Student: The target is an ester cyclase from Agromyces, with this sequence: MQREDVVRSLFDDGWNRGDFGPTADWLGDYRVHVGGRTMELDVPRTDALLARWRIGFPDLRFDVHRIVDAGDEIAVHLTLTGTHLGEWNGHAATGNRVSVPHAMFFRFDGDRLTDIWEVVDTGAMDAQLGA

The starting binder is this nanobody: QVQLQESGGGVVGPGGSLRLACAFSGRTLEVKVFAWFRQTPGEERDFVAAIAVDNGRTSYGDFVEGRFTITRDNAKNTVNLQMNFLKPEDTADYYCAALLEDKKGLYELYWGQGTQVTVSS

Predicted starting complex, target first:
């Protein structure tokens, strides 16, 4: 499996369908950097993160638009969509659709994903939820 | 195809109770969430309640204030909304909805025809 295929599967199989099995060998311990914070994740913690998101957005989906493969680093432009059908970040469910563009930068070392840097406007997402 | 059929609407006095029911037929194993919404003429639909199929987790709109309870009968693919302590502002058309995957793998809400609830003095 090439690194670009790993990134596509992480979204298509993992985040969109709840199956991180196809990419598990690449997801040992990795870090996600977003909004000046860092989360340390592995497969069980990634599953838990998805489960928490799906409380608020049971139909959560990432649509990958383009991938730029630079070898050890892969950049992805994608959109998070979902319907706000549960509590999320202190927001009672609204029934509103969200559509939030993301940029993510994946760093690989050998056959391992080590880091993801995520750029997302969480303020825009909060505004779509009526905050 | 999917079909959603609401029942149980009607007229009730303030402080009264009603129980709405929604029967879902068609692609029953594919539903992830059942939900209730309501709408008054000229306004957007308000979220009332939802129940997740996989774990039974429920959620409610803020205006519910503990007065309504969503439940599900797994064997019949039906979902119910028990509404207690009804207020005149609860007067609306109530819509059942089901969230399920379309042919392209995207999730969409499918809507029933609605049932009218009127709370009058």
């Amino acid at each position: 499996m090439q690194r670009e295929d790993v990134v596509r599967s992480l979204f298509d199989d993992g985040w969109n369908r709840g199956d991180f099995g196809p990419t598990a060998d690449w997801l040992g311990d990795y870090r996600v950097h977003v909004g000046g914070r860092t989360m340390e994740l592995d497969v069980p913690r990634t599953d838990a993160l998805l489960a928490r998101w799906r409380i608020g957005f049971p139909d959560l989906r990432f649509d990958v638009h383009r991938i730029v493969d630079a070898g050890d680093e892969i950049a992805v432009h994608l959109t998070l969509t979902g319907t706000h059908l549960g509590e999320w970040n202190g927001h009672a469910a609204t029934g509103n659709r969200v559509s939030v563009p993301h940029a993510m930068f994946f760093r690989f070392d050998g056959d391992r994903l080590t880091d993801i840097w995520e750029v997302v406007d969480t303020g825009a997402m909060d505004a779509q939820l009526g905050a | 195809q999917v079909q959603l059929q609401e029942s149980g609407g009607g007229v009730v006095g303030p402080g009264g109770s009603l129980r709405l029911a929604c029967a879902f037929s068609g692609r029953t194993l594919e539903v992830k969430v059942f939900a209730w919404f309501r709408q008054t003429p000229g306004e957007e639909r308000d979220f009332v309640a939802a129940i997740a199929v996989d774990n039974g987790r429920t959620s409610y709109g803020d205006f519910v204030e503990g007065r309504f309870t969503i439940t599900r009968d797994n064997a019949k693919n039906t979902v119910n909304l028990q509404m207690n302590f009804l207020k005149p502002e609860d007067t609306a058309d109530y819509y059942c909805a089901a969230l399920l995957e379309d042919k392209k793998g995207l999730y969409e809400l499918y809507w029933g025809q609605g049932t009218q609830v009127t709370v009058s003095s």

What is the site like?

Tutor: Numbered sequentially along each chain, it takes in the target's Asn16, Arg17 and Arg54 in helices, Arg61, Thr83 and Gly95 in strands, and Pro58, Asp59, Leu85, Gly86, Glu87, Ala93 and Thr94 in loops. All structures and changes in binding here come from computation, not measurement. The starting nanobody has no reliable pose on the target.

Student: The first step is Leu106Asp, in the binder's CDR3 loop. What happens?

Tutor: Predicted affinity rises, and this becomes the working design. The nanobody now has a defined pose, with Asp106 just reaching target Arg61. A carboxylate probably suits that positive neighbour better than leucine does.

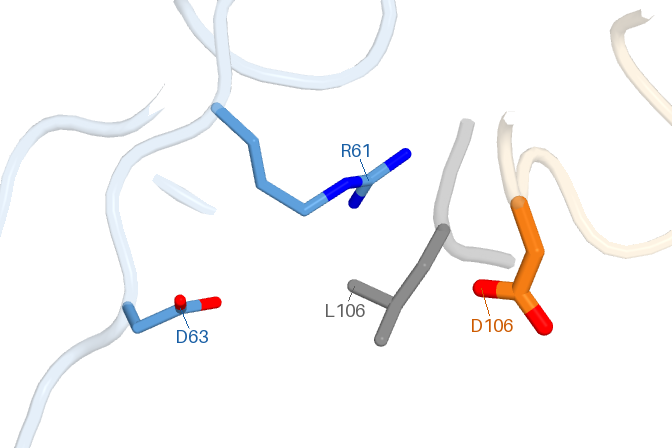
Leu106Asp with target Arg61 and Asp63, showing the old side chain in gray, the new in orange and target residues in blue. Only one of the repeated predictions is pictured each time, with dashes for its possible hydrogen bonds; the text follows the consensus of the predictions, so the two can differ.

Student: What about Asp106Arg + Tyr107Val?

Tutor: That scores far below the working design, and the pose becomes uncertain. Binder Tyr107 hydrogen-bonds to target Arg54 and rests against target Asp59, and valine has neither its hydroxyl nor its reach. Arg106 may also repel target Arg61, so either mutation could be responsible.

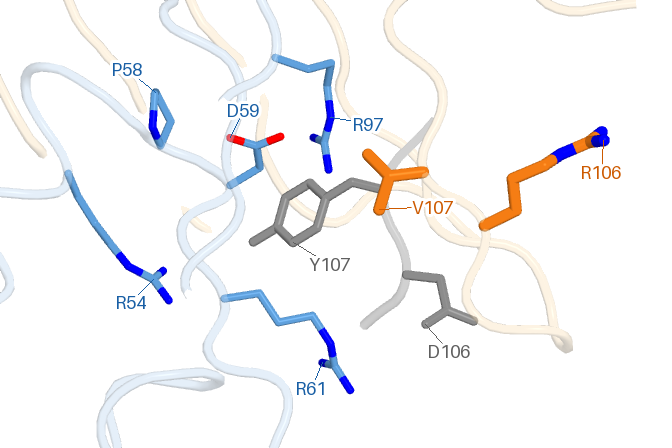
Asp106Arg + Tyr107Val, with target Arg54, Pro58, Asp59 and Arg61.

Student: And Val33Thr + Tyr107Arg?

Tutor: A large predicted gain, and both are kept. Arg107 trades the tyrosine's contacts for a hydrogen bond to the backbone of target Pro58, and lies against target Arg54 despite their like charges. Binder Asp106 gains packing and a salt bridge with target Arg17. In CDR1, Thr33 only grazes target Pro58 and Leu85, where valine packs. The new CDR3 contacts may explain the gain, but neither mutation is tested alone.

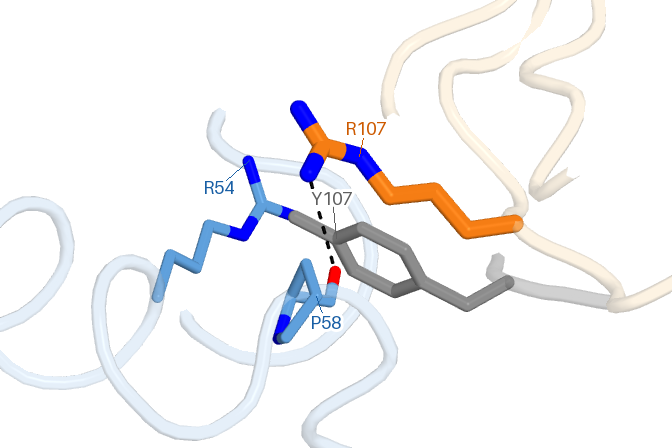
Tyr107Arg with target Arg54 and Pro58, the old binder overlaid on the new pose.

Student: How does Arg57Tyr + Arg107Asn fare?

Tutor: Predicted affinity falls sharply, leaving no dependable pose. Binder Arg57, in CDR2, hardly meets target Ile55, so Arg107 has more to lose. Asparagine may be too short to lie along target Arg54 and reach the Pro58 backbone.

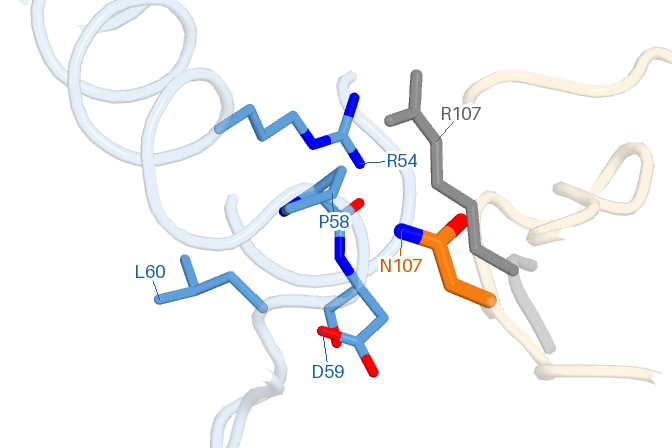
Arg107Asn overlaid on the earlier pose, with target Arg54, Pro58 and Asp59.

Student: What does Ser59His + Asp106Leu do?

Tutor: It is predicted to be strongly deleterious, and the binder cannot be placed reliably. In the working design Asp106 forms salt bridges with target Arg17 and Arg61, which leucine cannot make. Histidine might also crowd the spot where CDR2's Ser59 skims target Leu85, Gly86, Glu87 and Ala93.

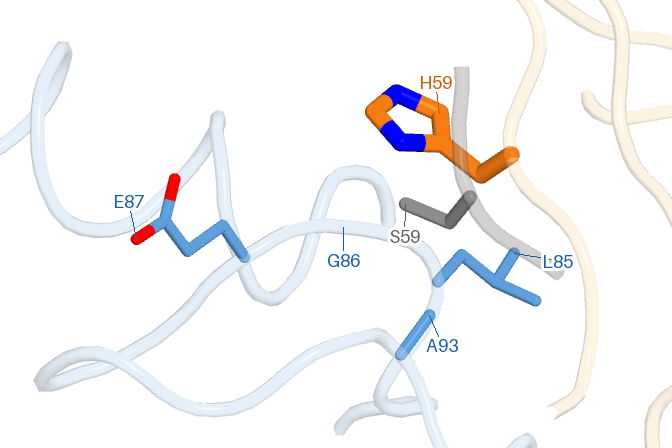
Ser59His, with target Leu85, Gly86, Glu87 and Ala93.

Student: And Thr28Gly + Glu101Val, in CDR1 and CDR3?

Tutor: The pair scores below the working design. Neither position holds a steady target contact before or after, yet binder Asp106 loses its salt bridge to target Arg61. The effect seems indirect, perhaps through loop shape.

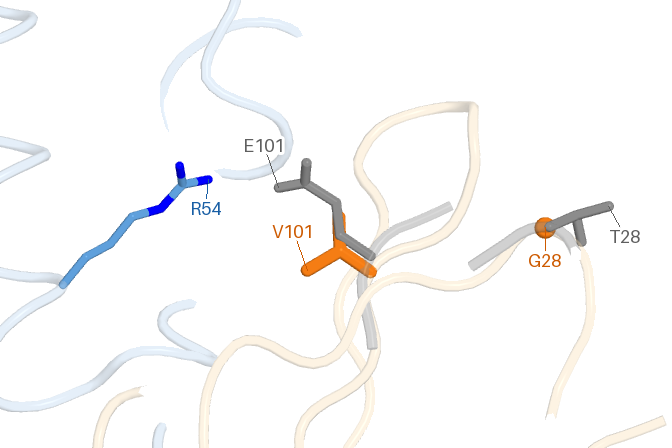
Thr28Gly + Glu101Val, with target Arg54.

Student: What comes of Lys104Pro + Asp106Thr?

Tutor: A large predicted loss, with no settled pose. Threonine lacks the charge behind Asp106's salt bridges. Binder Lys104 only brushes target Arg17, but proline restricts the backbone and could distort CDR3 as well.

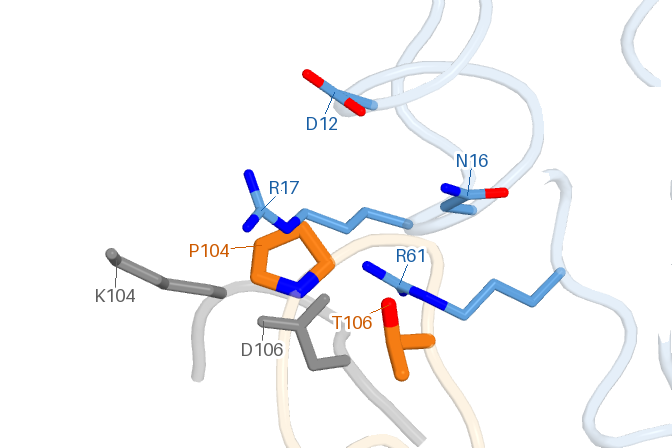
Lys104Pro + Asp106Thr overlaid on the earlier pose, with target Asn16, Arg17 and Arg61.

Student: How about Ala50Ser + Gly105Thr?

Tutor: Predicted affinity falls steeply, and the pose is no longer trustworthy. Ala50, in CDR2, sits against target Leu85, a nonpolar contact that a hydroxyl may suit poorly. Binder Gly105 lightly touches target Asn16 and Arg17, and threonine adds bulk there. This step cannot separate the two effects.

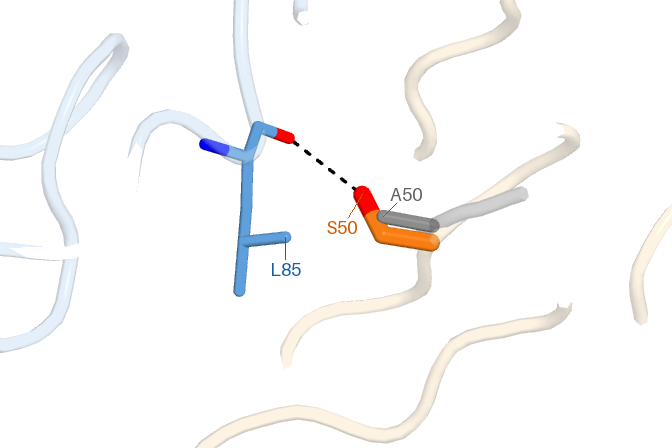
Ala50Ser, with target Leu85.

Student: What happens with Glu101Val + Lys104Arg?

Tutor: It scores far below the working design and has no clear pose. The contacts don't explain this, since binder Glu101 has no steady partner on the target and Lys104 scarcely meets target Arg17. Both variants with Glu101Val lose, hinting that the glutamate supports the loop, though each carries another mutation.

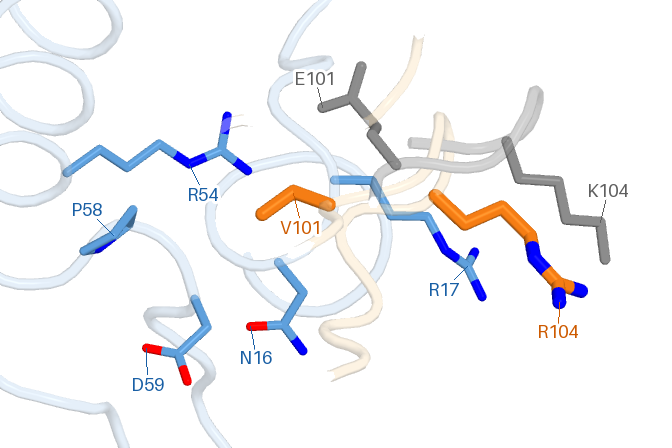
Glu101Val + Lys104Arg overlaid on the earlier pose, with target Asn16, Arg17 and Arg54.

Student: And Gly105Thr by itself?

Tutor: That is predicted to be strongly deleterious, again without a reliable pose. Glycine's contact with target Asn16 and Arg17 is slight, so its value probably lies in its small size or the backbone angles it allows. This mutation could account for the earlier loss with Ala50Ser, which leaves the serine's own effect unknown.

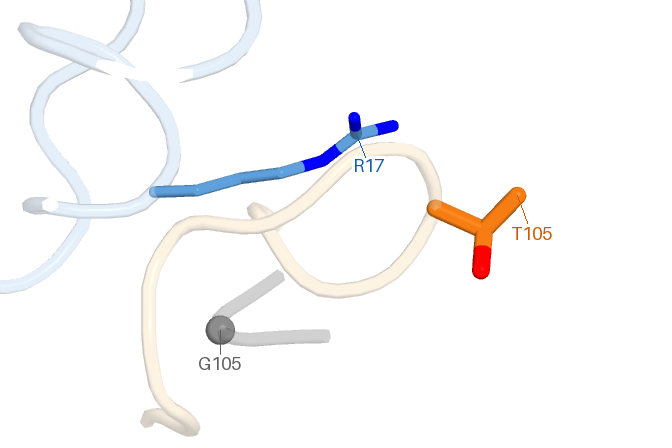
Gly105Thr overlaid on the earlier pose, with target Arg17.

Student: What about Gly105Glu + Asp106Tyr?

Tutor: The predicted loss is large, and the binder's placement is uncertain. Tyrosine gives up the salt bridges to target Arg17 and Arg61. An acid one position earlier does not rescue the design, possibly because it costs the loop its glycine.

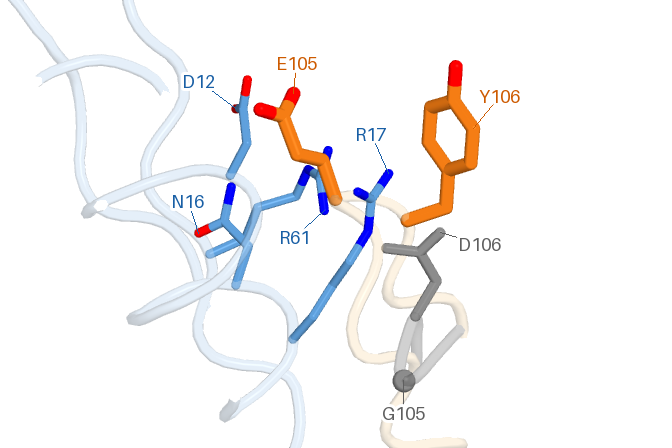
Gly105Glu + Asp106Tyr overlaid on the earlier pose, with target Asn16, Arg17 and Arg61.

Student: How does Ala50Ile do alone?

Tutor: It scores far below the working design. Isoleucine packs against target Leu85 just as alanine does, so the contacts offer no explanation. One inference is that there is room for a methyl group, while a larger branched side chain strains the fit.

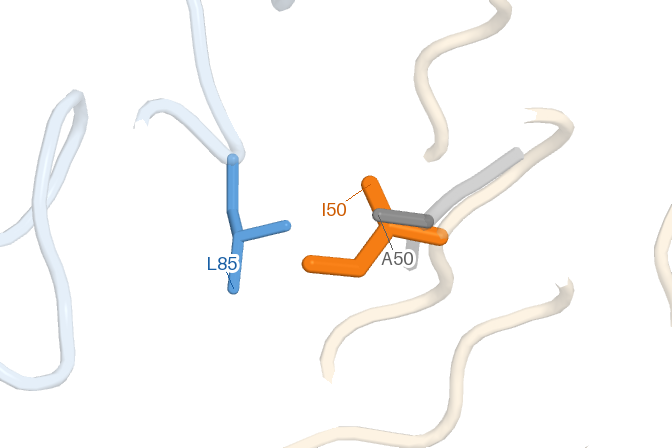
Ala50Ile, with target Leu85.

Student: And Leu29Phe + Ser59Asn?

Tutor: Predicted affinity rises, and both join the working design. Where serine only skims the target's loops, binder Asn59 hydrogen-bonds to the backbone of target Leu85 and packs against Ala93. Position 29, in CDR1, has no steady target contact with either side chain. The amide's longer reach is the likelier cause, though it is not isolated.

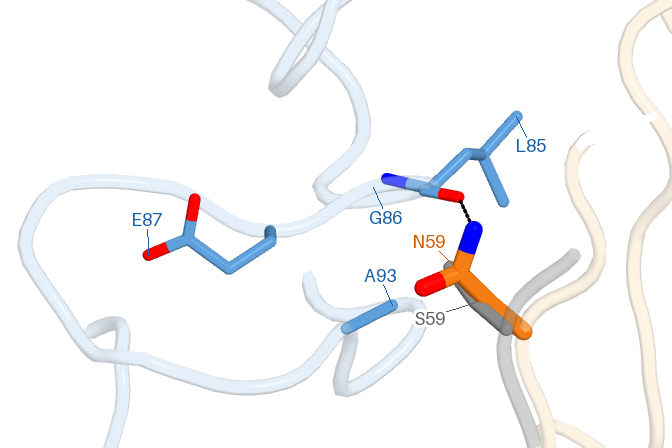
Ser59Asn, with target Leu85, Gly86, Glu87 and Ala93.

Student: What does Leu99Gly + Leu109Val do in CDR3?

Tutor: It brings a large predicted loss, and the pose shifts. Binder Leu99 packs against target Pro58 and Asp59, whereas glycine merely grazes Leu85. Binder residue 109 moves from a faint touch on target Thr83 to packing against Leu85, and the framework's Phe47 loses its hold on target Leu85, Thr94 and Gly95. Trimming both leucines may remove supports that orient the nanobody.

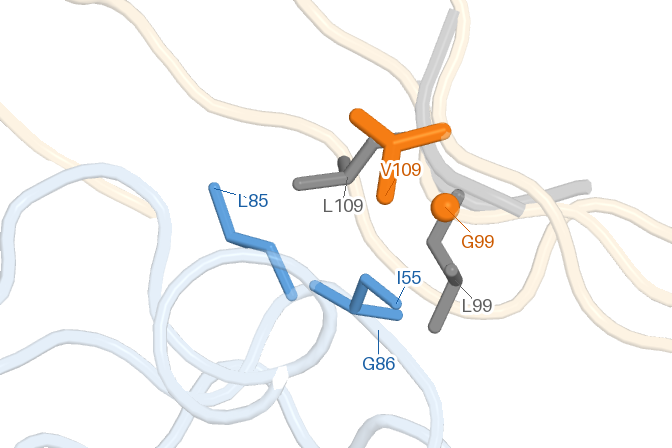
Leu99Gly + Leu109Val with target Ile55, Leu85 and Gly86, the old binder overlaid on the new pose.

Student: And Thr28Gly + Leu99Val?

Tutor: This is predicted to be beneficial, and both carry forward. Val99 keeps the packing against target Pro58 and Asp59, and binder Thr33 now settles onto target Pro58 and Leu85, although binder Asn59 loses its backbone hydrogen bond. A shorter hydrophobic side chain may let CDR1 approach more closely. Gly28 makes no steady contact, and having appeared in both a loss and a gain, its role is unclear.

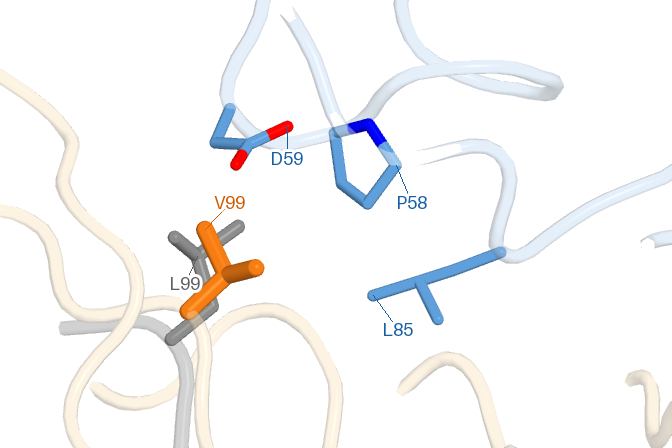
Leu99Val, with target Pro58, Asp59 and Leu85.

Student: What follows from Val99Asn + Gly105Asp?

Tutor: Predicted affinity falls a long way, and no convincing pose remains. Asparagine puts a polar amide where valine meets the nonpolar ring of target Pro58. Aspartate might seem to suit target Arg17 and Arg54, which Gly105 brushes, but every replacement tried for that glycine comes with a large loss.

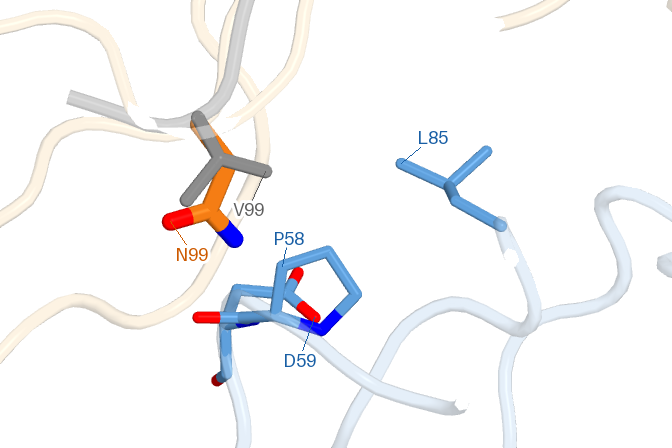
Val99Asn overlaid on the earlier pose, with target Pro58, Asp59 and Leu85.

Student: How does Ala50Tyr + Asn59Thr compare?

Tutor: It scores far below the working design, with the pose undetermined. Tyrosine is probably too large beside target Leu85, in keeping with the isoleucine result. Threonine may also fail to reproduce Asn59's packing against target Gly86 and Ala93.

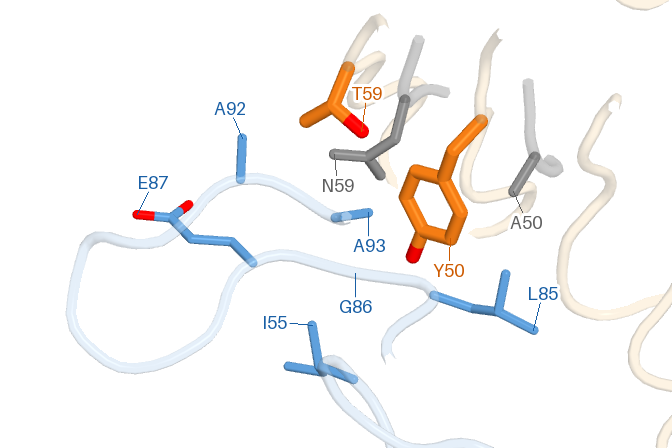
Ala50Tyr + Asn59Thr, with target Leu85, Gly86 and Ala93.

Student: And Asn59Ser + Asp106Arg?

Tutor: A large predicted loss, so the working design stands. Arg106 forms neither salt bridge and only grazes target Gly18. The pose shifts: binder Ser59 hydrogen-bonds to the backbone of target Ala93, and binder Arg57, Val99 and Arg107 pick up target Ala92, Leu85 and Ile55, respectively. Meanwhile binder Thr33 loses its packing with target Pro58 and Leu85, as does Phe37 with target Gly95. Charge reversal is the likelier culprit, since earlier working designs tolerate Ser59.

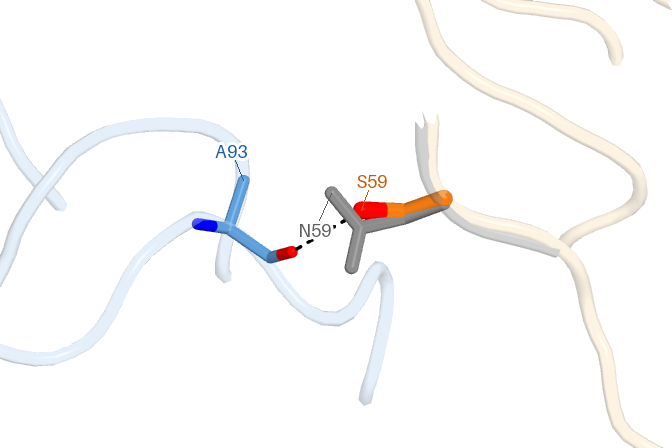
Asn59Ser with target Ala93, the old binder overlaid on the new pose.

Student: Which design comes out best overall?

Tutor: The one carrying Thr28Gly + Leu29Phe + Val33Thr + Ser59Asn + Leu99Val + Leu106Asp + Tyr107Arg. It scores far above the start, and its interface is predicted with confidence. Its sequence is: QVQLQESGGGVVGPGGSLRLACAFSGRGFEVKTFAWFRQTPGEERDFVAAIAVDNGRTNYGDFVEGRFTITRDNAKNTVNLQMNFLKPEDTADYYCAAVLEDKKGDRELYWGQGTQVTVSS

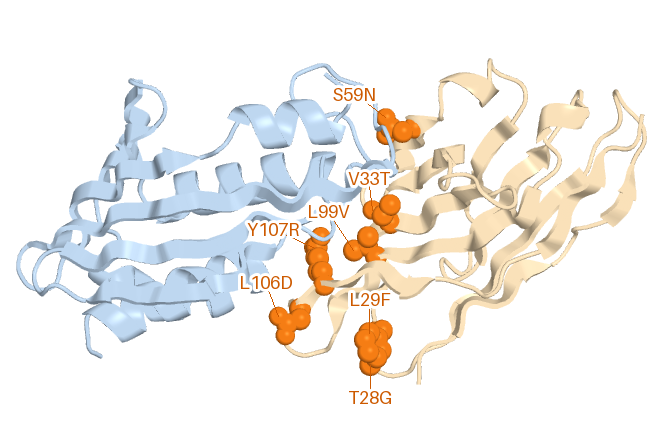
The whole final complex, with the target pale blue, the binder pale orange and side chains that differ from the start as orange spheres.

Student: So what does this target want from a binder?

Tutor: The predictions favor an aspartate at binder position 106, pairing with target Arg17 and Arg61, next to a glycine at 105. At 107 they favor arginine, which reaches the backbone of target Pro58. Some like charges are tolerated, as binder Arg107 lies by target Arg54 and binder Lys104 by target Arg17.

The rest is mostly close packing. Target Leu85 is surrounded by binder Thr33, a small Ala50 and the framework aromatics Phe37 and Phe47, with Phe47 also covering target Ala93 to Gly95. A compact hydrophobic Val99 meets target Pro58 and Asp59, binder Asn59 fits against target Gly86 and Ala93, and binder Leu109 rests on target Thr83.

The clearest things to avoid are threonine at 105 and isoleucine at 50, each predicted to be strongly deleterious alone. With less certainty, because the mutations come in pairs, the predictions also disfavor losing the acid at 106 or 101, shortening 107, and making 99 a glycine or a polar residue.